Interviewer: The target is a YbjN domain-containing protein from a Thermoproteota archaeon: MERRLGELIDKVKQALEEAGIRYAMLGEQPVILTRWKTQEFDPLDIFLLISEDRGVVSLTASLGEGFGDMEKWMLSHNHNFAFAFYSLDEEGAPYINSQLDAGWITSEAVVIALQAMIIAADHFASKRNKGASEEITEEGSD

The starting binder is a nanobody: QVQLVESGGGLVQAGGSLRLSCAASGSISDTNVRGWYRQAPGKQRELVAAIDSVGGKIYADSVKGRFTLSRDNAKNTVYLQMNSLKPEDTAVYYCNVRDDEDYWGQGTQVTVSS

Predicted structure:
């Protein structure tokens, strides 16, 4: 039980290291932080939450401030990303996420998930920036 | 160079609430991550909650729905509101600032009696 969690943590660390990705362990528990400079974010902080009992590694990042009618936009655009998805927390704040099966952790899988999240995060931020300049014309969405 | 002062710990009955505060002083970048960690006797130090520079929040599964992390940028302070406390929440709670380096507070004891 504890040995399997430790092995999963080591697999995730090894996958990040093989991909040349810097990371930090947050405490001795299975939460890992990676930090990215993207086109729209400096930084985008992506957290990896490792759960053996759920059988997943969950990747998540806050997108910061939302924009008007973002919920419909997020739902309508989630199908554009094979390995990432938008969500809201209980306060309505927007996030970008991915999940990996714990049995299939490789450097390739981790990189694909991170890349998809970064692309989707920048896409969200780009829409937010255009929406801020066009806010008056976007009113009346169903 | 960075100093962290925790407060708000203490003894409380199960089902009760506490609010922890962590005031930071010194030079901290605008991209820091603030967090609360806890360590019970004989256990590893675990992340309880973290808040990033844009207000994104992460909670340990064991505290989701019961604990709320917030920050007051004007006071350079983070707060951990702990509701519906359980005896299992008994631990020393440490605040952390992750910047180029990690900065830790001295810890504050939280004890939840049944």
């Amino acid at each position: 039980m504890e040995r399997r969690l430790g092995e999963l943590i080591d697999k995730v660390k090894q996958a990040l290291e093989e991909a040349g990705i810097r990371y930090a362990m947050l405490g001795e528990q299975p939460v890992i932080l990676t930090r990215w400079k993207t086109q729209e974010f400096d930084p985008l902080d992506i957290f990896l939450l490792i759960s053996e009992d759920r059988g997943v590694v969950s990747l998540t990042a806050s997108l910061g401030e939302g924009f008007g009618d973002m919920e419909k936009w997020m739902l309508s655009h989630n199908h554009n990303f094979a390995f990432a998805f938008y969500s809201l927390d209980e306060e309505g704040a927007p996030y970008i996420n991915s999940q990996l099966d714990a049995g299939w952790i490789t450097s390739e899988a981790v990189v694909i998930a991170l890349q998809a999240m970064i692309i989707a995060a920048d896409h969200f931020a780009s829409k937010r920036n255009k929406g801020a300049s066009e806010e008056i014309t976007e009113e009346g969405s169903d | 160079q960075v100093q962290l002062v925790e407060s708000g710990g203490g003894l409380v009955q199960a089902g009760g609430s506490l609010r922890l505060s962590c005031a930071a002083s010194g030079s901290i970048s605008d991209t820091n991550v603030r967090g609360w960690y806890r360590q019970a006797p004989g256990k590893q130090r675990e992340l309880v909650a973290a808040i990033d520079s844009v207000g994104g929040k992460i909670y340990a599964d064991s505290v989701k729905g019961r604990f709320t992390l917030s920050r007051d940028n004007a006071k350079n302070t983070v707060y951990l509101q702990m509701n519906s406390l359980k005896p299992e929440d008994t631990a020393v709670y440490y605040c952390n600032v992750r910047d180029d380096e990690d900065y830790w507070g001295q810890g504050t004891q939280v004890t939840v009696s049944s």

Where do they meet?

Designer: On target strands bearing V31, R35, D45, F47, L49, S62 and Y95, and loops around L26, D42 and E91. Numbering is sequential along each chain, not an antibody scheme. All structures and binding outcomes here are computed predictions, with nothing measured.

Interviewer: The first step edits the binder's CDR2: D to T at position 52. The aspartate sits near the target's like-charged D45. Is that an upgrade?

Designer: No, a predicted downgrade. Threonine rests against target F47, but binder T31 loses a hydrogen bond to target R35, which may outweigh any relief from repulsion.

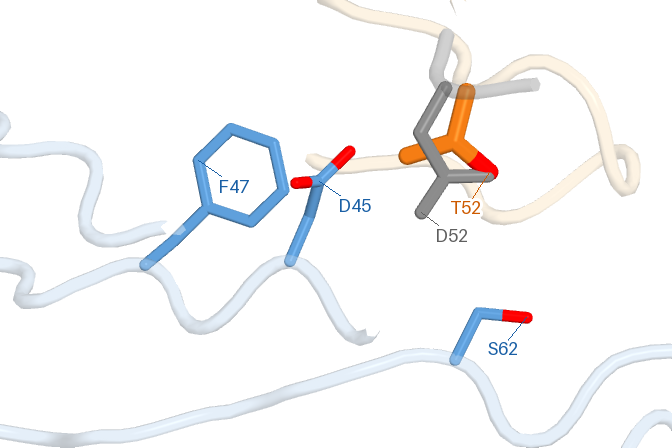
D to T at position 52, with the old side chain gray, the new one orange, and target D45, F47 and S62 blue. These views use one predicted model apiece and draw its polar contacts as dashes; the text follows the consensus of the predictions, so the two can differ.

Interviewer: Next come T to R at position 31 and Y to W at position 59. T31, in CDR1, hydrogen-bonds to target R35 and touches P43; Y59 has no lasting contact. Tell me if the pair compromises binding.

Designer: It doesn't; it strengthens predicted binding, and both edits enter the running best. R31 keeps the backbone bond to R35 and the P43 contact, and adds a salt bridge to target D42. W59 stays unengaged. The bridge plausibly outweighs R35's nearby positive charge, though neither edit is isolated.

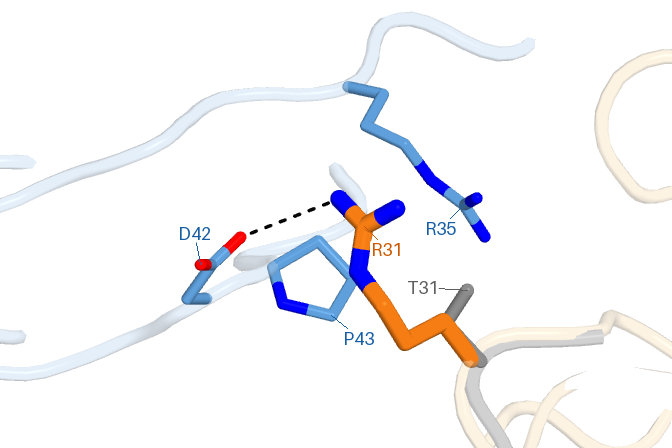
T to R at position 31, beside target R35, D42 and P43.

Interviewer: Take S to A at position 53 and K to R at position 57. S53 grazes target P43; K57 salt-bridges E91 and makes a backbone hydrogen bond to Y95. True or false: this variant would outperform the running best.

Designer: False, it is predicted to underperform. A53 has no stable contact, and R57 keeps the Y95 bond without the bridge. That loss may matter, but either edit could be responsible.

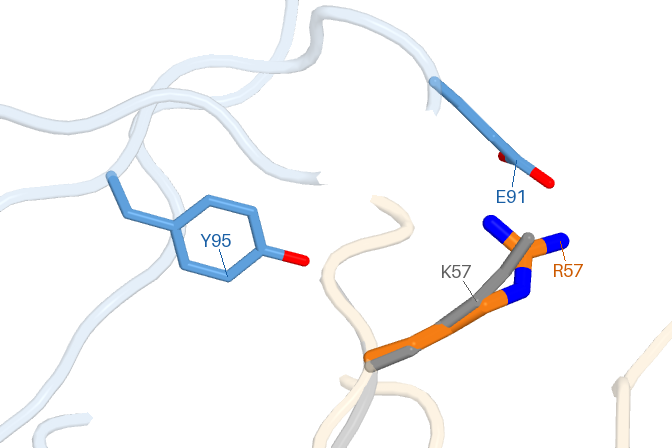
K to R at position 57, with target E91 and Y95.

Interviewer: Does binding survive R to I at position 31 intact, replacing the partner of target R35, D42 and P43?

Designer: No, predicted binding weakens greatly. Isoleucine keeps only P43, and binder Q44 and R45 lose target E28, despite new contacts elsewhere with target F47 and Q29. A hydrocarbon side chain cannot pair with D42, which probably contributes.

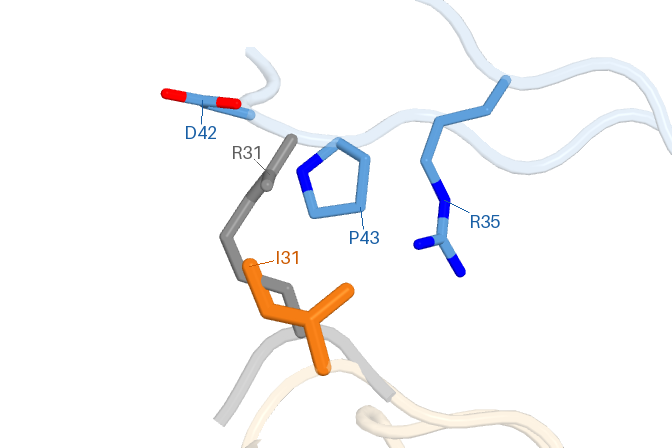
R to I at position 31, near target R35, D42 and P43.

Interviewer: Consider R to K at position 31 with K to H at position 57. The old residues bridge to target D42 and E91, respectively. Improvement or regression?

Designer: A large predicted regression. K31 still bridges D42 and contacts R35 and P43, while H57 holds Y95 but not E91. Positive charge at 31 apparently isn't enough here, though the edits' effects can't be separated.

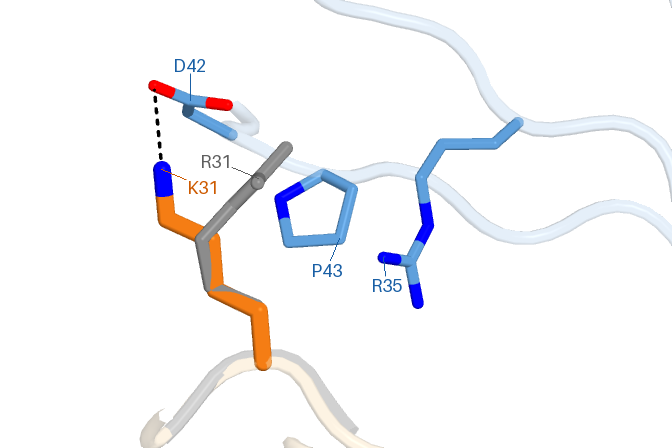
R to K at position 31, alongside target R35, D42 and P43.

Interviewer: Now V to P at position 33 and S to R at position 53. V33 brushes target L33, R35, D45 and F47, and S53 brushes P43. Do these render the binder less effective?

Designer: Yes, far less effective in the prediction, with no reliable placement on the target. Proline might distort CDR1, or arginine might crowd the interface.

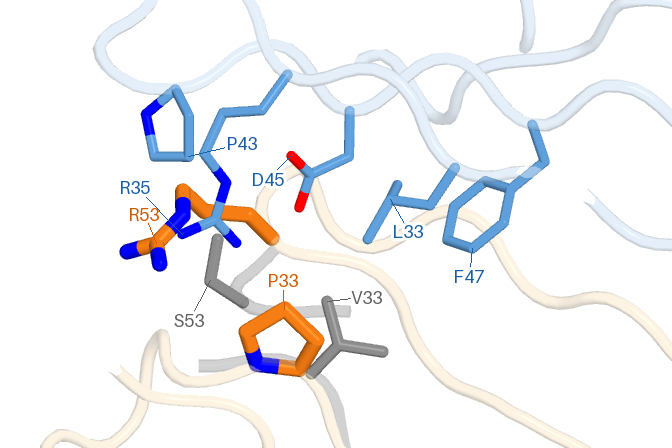
V to P at position 33 and S to R at position 53, overlaid on the earlier pose near target L33, P43 and F47.

Interviewer: What about N to W at position 32 with V to R at position 33? N32 skims target R35, and V33 has those same light contacts. An upgrade?

Designer: No, a steep predicted downgrade, and the binding arrangement is uncertain. Two large side chains may not fit here.

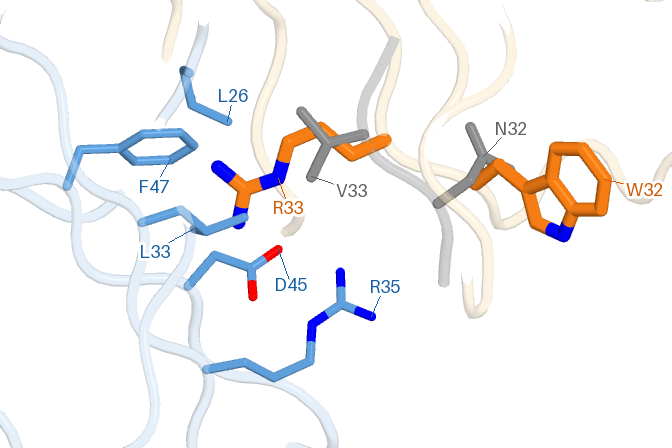
N to W at position 32 and V to R at position 33, superimposed on the earlier pose near target L33, R35 and F47.

Interviewer: Tell me if N to W at position 32 alone, beside target R35, compromises binding.

Designer: Yes, predicted binding is compromised. Tryptophan finds no consistent partner. Binder S53 gains contacts with target P43 and D45, but binder R98 loses its hydrogen bond to the M25 backbone. The smaller decline suggests that R33 adds harm in the previous step.

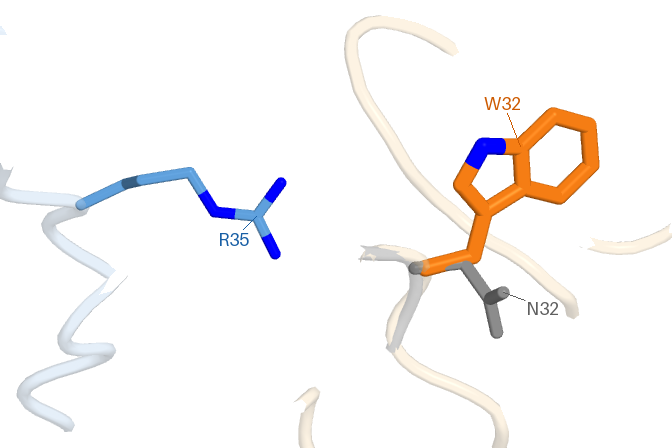
N to W at position 32, with target R35.

Interviewer: True or false: R to L at position 31, replacing the arginine paired with target D42, would outperform the running best.

Designer: False, it is expected to underperform badly, with no dependable pose. As with isoleucine, a hydrophobic side chain seems ill suited to this charged patch.

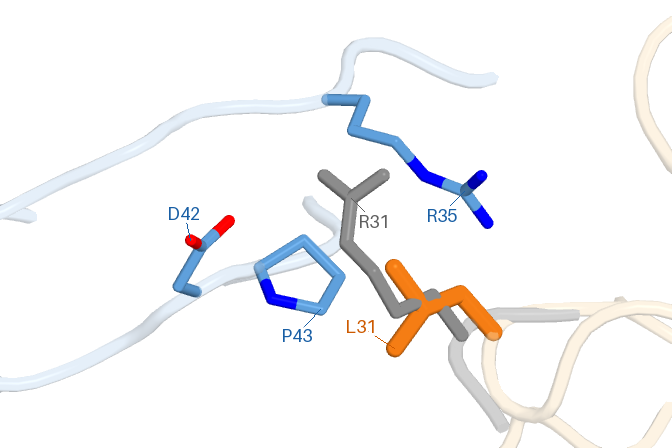
R to L at position 31, beside target R35, D42 and P43.

Interviewer: G56, in CDR2, lightly touches target S62 and Y95. Does binding survive G to T at position 56 intact?

Designer: No, modelled binding weakens sharply. Threonine meets target F47, A61, S62 and Y95 and hydrogen-bonds to the S62 backbone, while binder V54 loses G64. The added contacts don't explain the decline; perhaps the loop needs glycine's small size or backbone freedom.

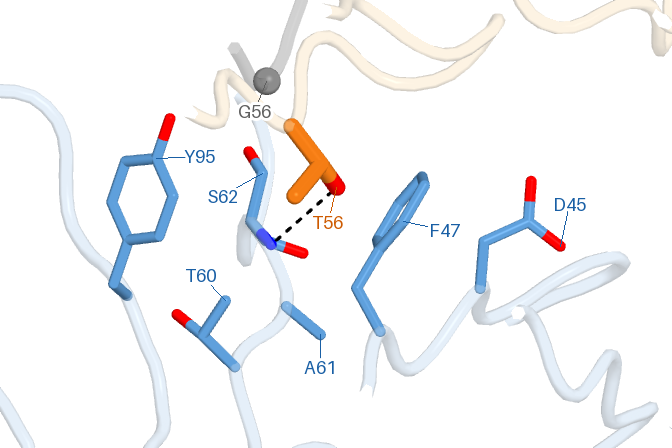
G to T at position 56, among target F47, A61, S62 and Y95.

Interviewer: In that loop, V54 lies against target G64. Is V to L at position 54 an improvement or a regression?

Designer: A predicted improvement, and it joins the running best. Leucine settles against target F41 and S62. Its extra length probably lets it reach the aromatic ring and bury hydrophobic surface.

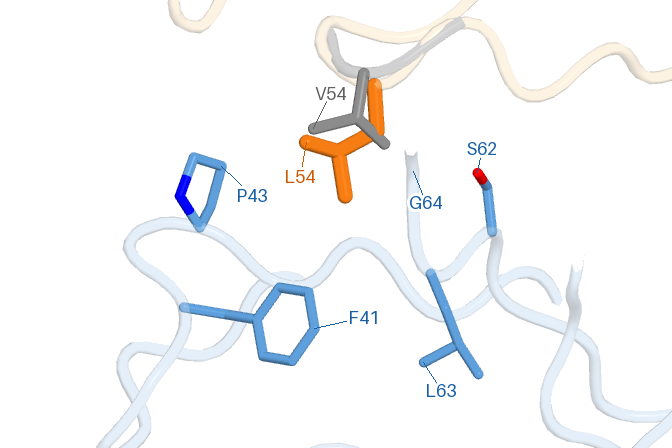
V to L at position 54, with target F41, S62 and G64.

Interviewer: Next are L to D at position 54 and I to G at position 58. L54 contacts target F41 and S62; I58 nestles against V31, F47 and L49. Do they render the binder less effective?

Designer: Yes, predicted binding is far weaker, and no trustworthy complex emerges. Aspartate puts charge beside F41 and glycine removes a hydrophobic side chain, so either could be at fault.

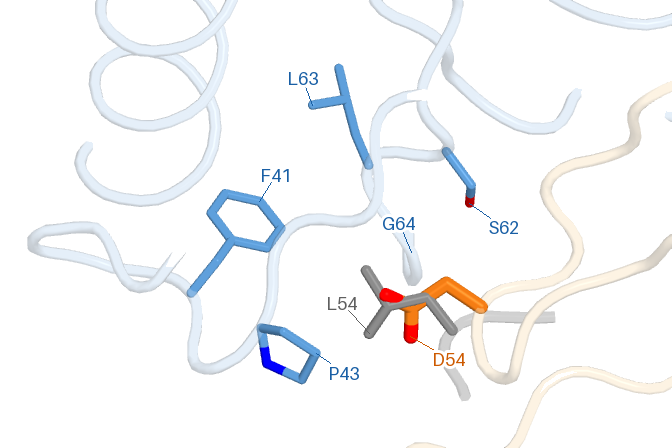
L to D at position 54, near target F41 and S62.

Interviewer: Take S to P at position 53 and G to N at position 56. S53 just reaches target P43, and G56 grazes S62 and Y95. An upgrade?

Designer: No, a large predicted downgrade, without a clear docking position. Both edits restrict the backbone, which might reshape CDR2.

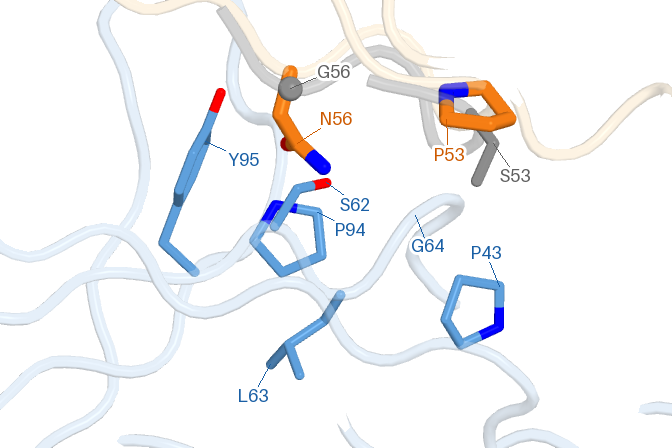
S to P at position 53 and G to N at position 56, overlaid on the earlier pose near target P43, S62 and Y95.

Interviewer: Tell me if L to W at position 54, where leucine meets target F41 and S62, compromises binding.

Designer: Yes, computed binding is compromised. Tryptophan keeps F41, trades S62 for G64 and hydrogen-bonds to the target's P43 backbone. Leucine seems the better fit, with valine too short and tryptophan too bulky.

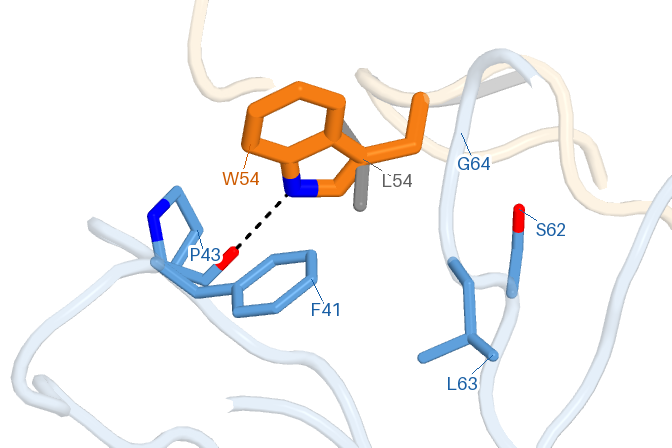
L to W at position 54, among target F41, P43, S62 and G64.

Interviewer: True or false: G to L at position 56, where glycine skims target S62 and Y95, would outperform the running best.

Designer: False, it is predicted to fall far behind, with its placement unresolved. That again suggests little tolerance for a side chain here.

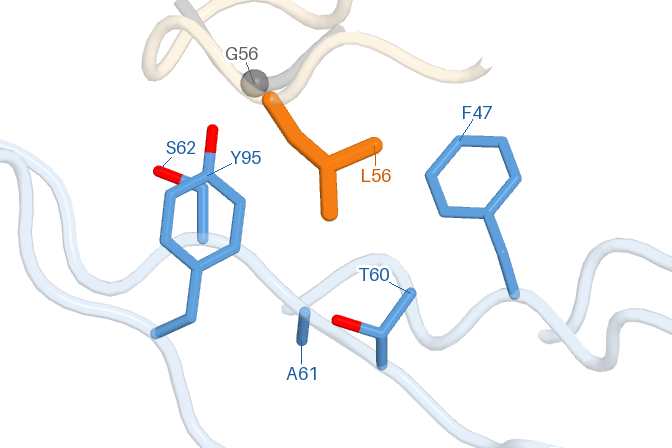
G to L at position 56, beside target F47, S62 and Y95.

Interviewer: Which design is best overall?

Designer: The one with T to R at position 31, Y to W at position 59 and V to L at position 54. Its interface is confidently modelled, and it is predicted to bind better than the start: QVQLVESGGGLVQAGGSLRLSCAASGSISDRNVRGWYRQAPGKQRELVAAIDSLGGKIWADSVKGRFTLSRDNAKNTVYLQMNSLKPEDTAVYYCNVRDDEDYWGQGTQVTVSS

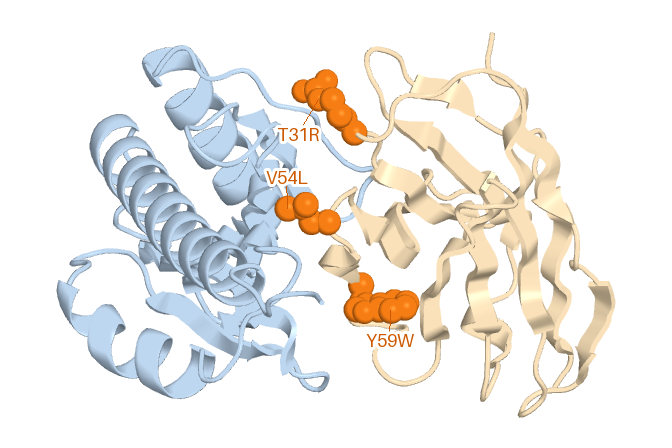
The whole final complex, with the target pale blue, the binder pale orange and side chains that differ from the start as orange spheres.

Interviewer: What does this target want from a binder?

Designer: The predictions favor arginine at binder position 31, reaching target D42, and a medium-sized hydrophobic residue at 54, against target F41. Binder I58 covers target V31, F47 and L49, while binder Y37, Q44, R45, L47 and R98 hold the target loop from L26 to E28. W59 has no evident contact role.

They also favor keeping G56, D52 despite its like-charged neighbor, and, more tentatively, K57, whose salt bridge is not seen in the final complex. They disfavor aliphatic residues at 31, tryptophan at 32 or 54, and side chains at 56. The cautions against proline or arginine at 33 or 53, aspartate at 54 and glycine at 58 rest only on paired edits.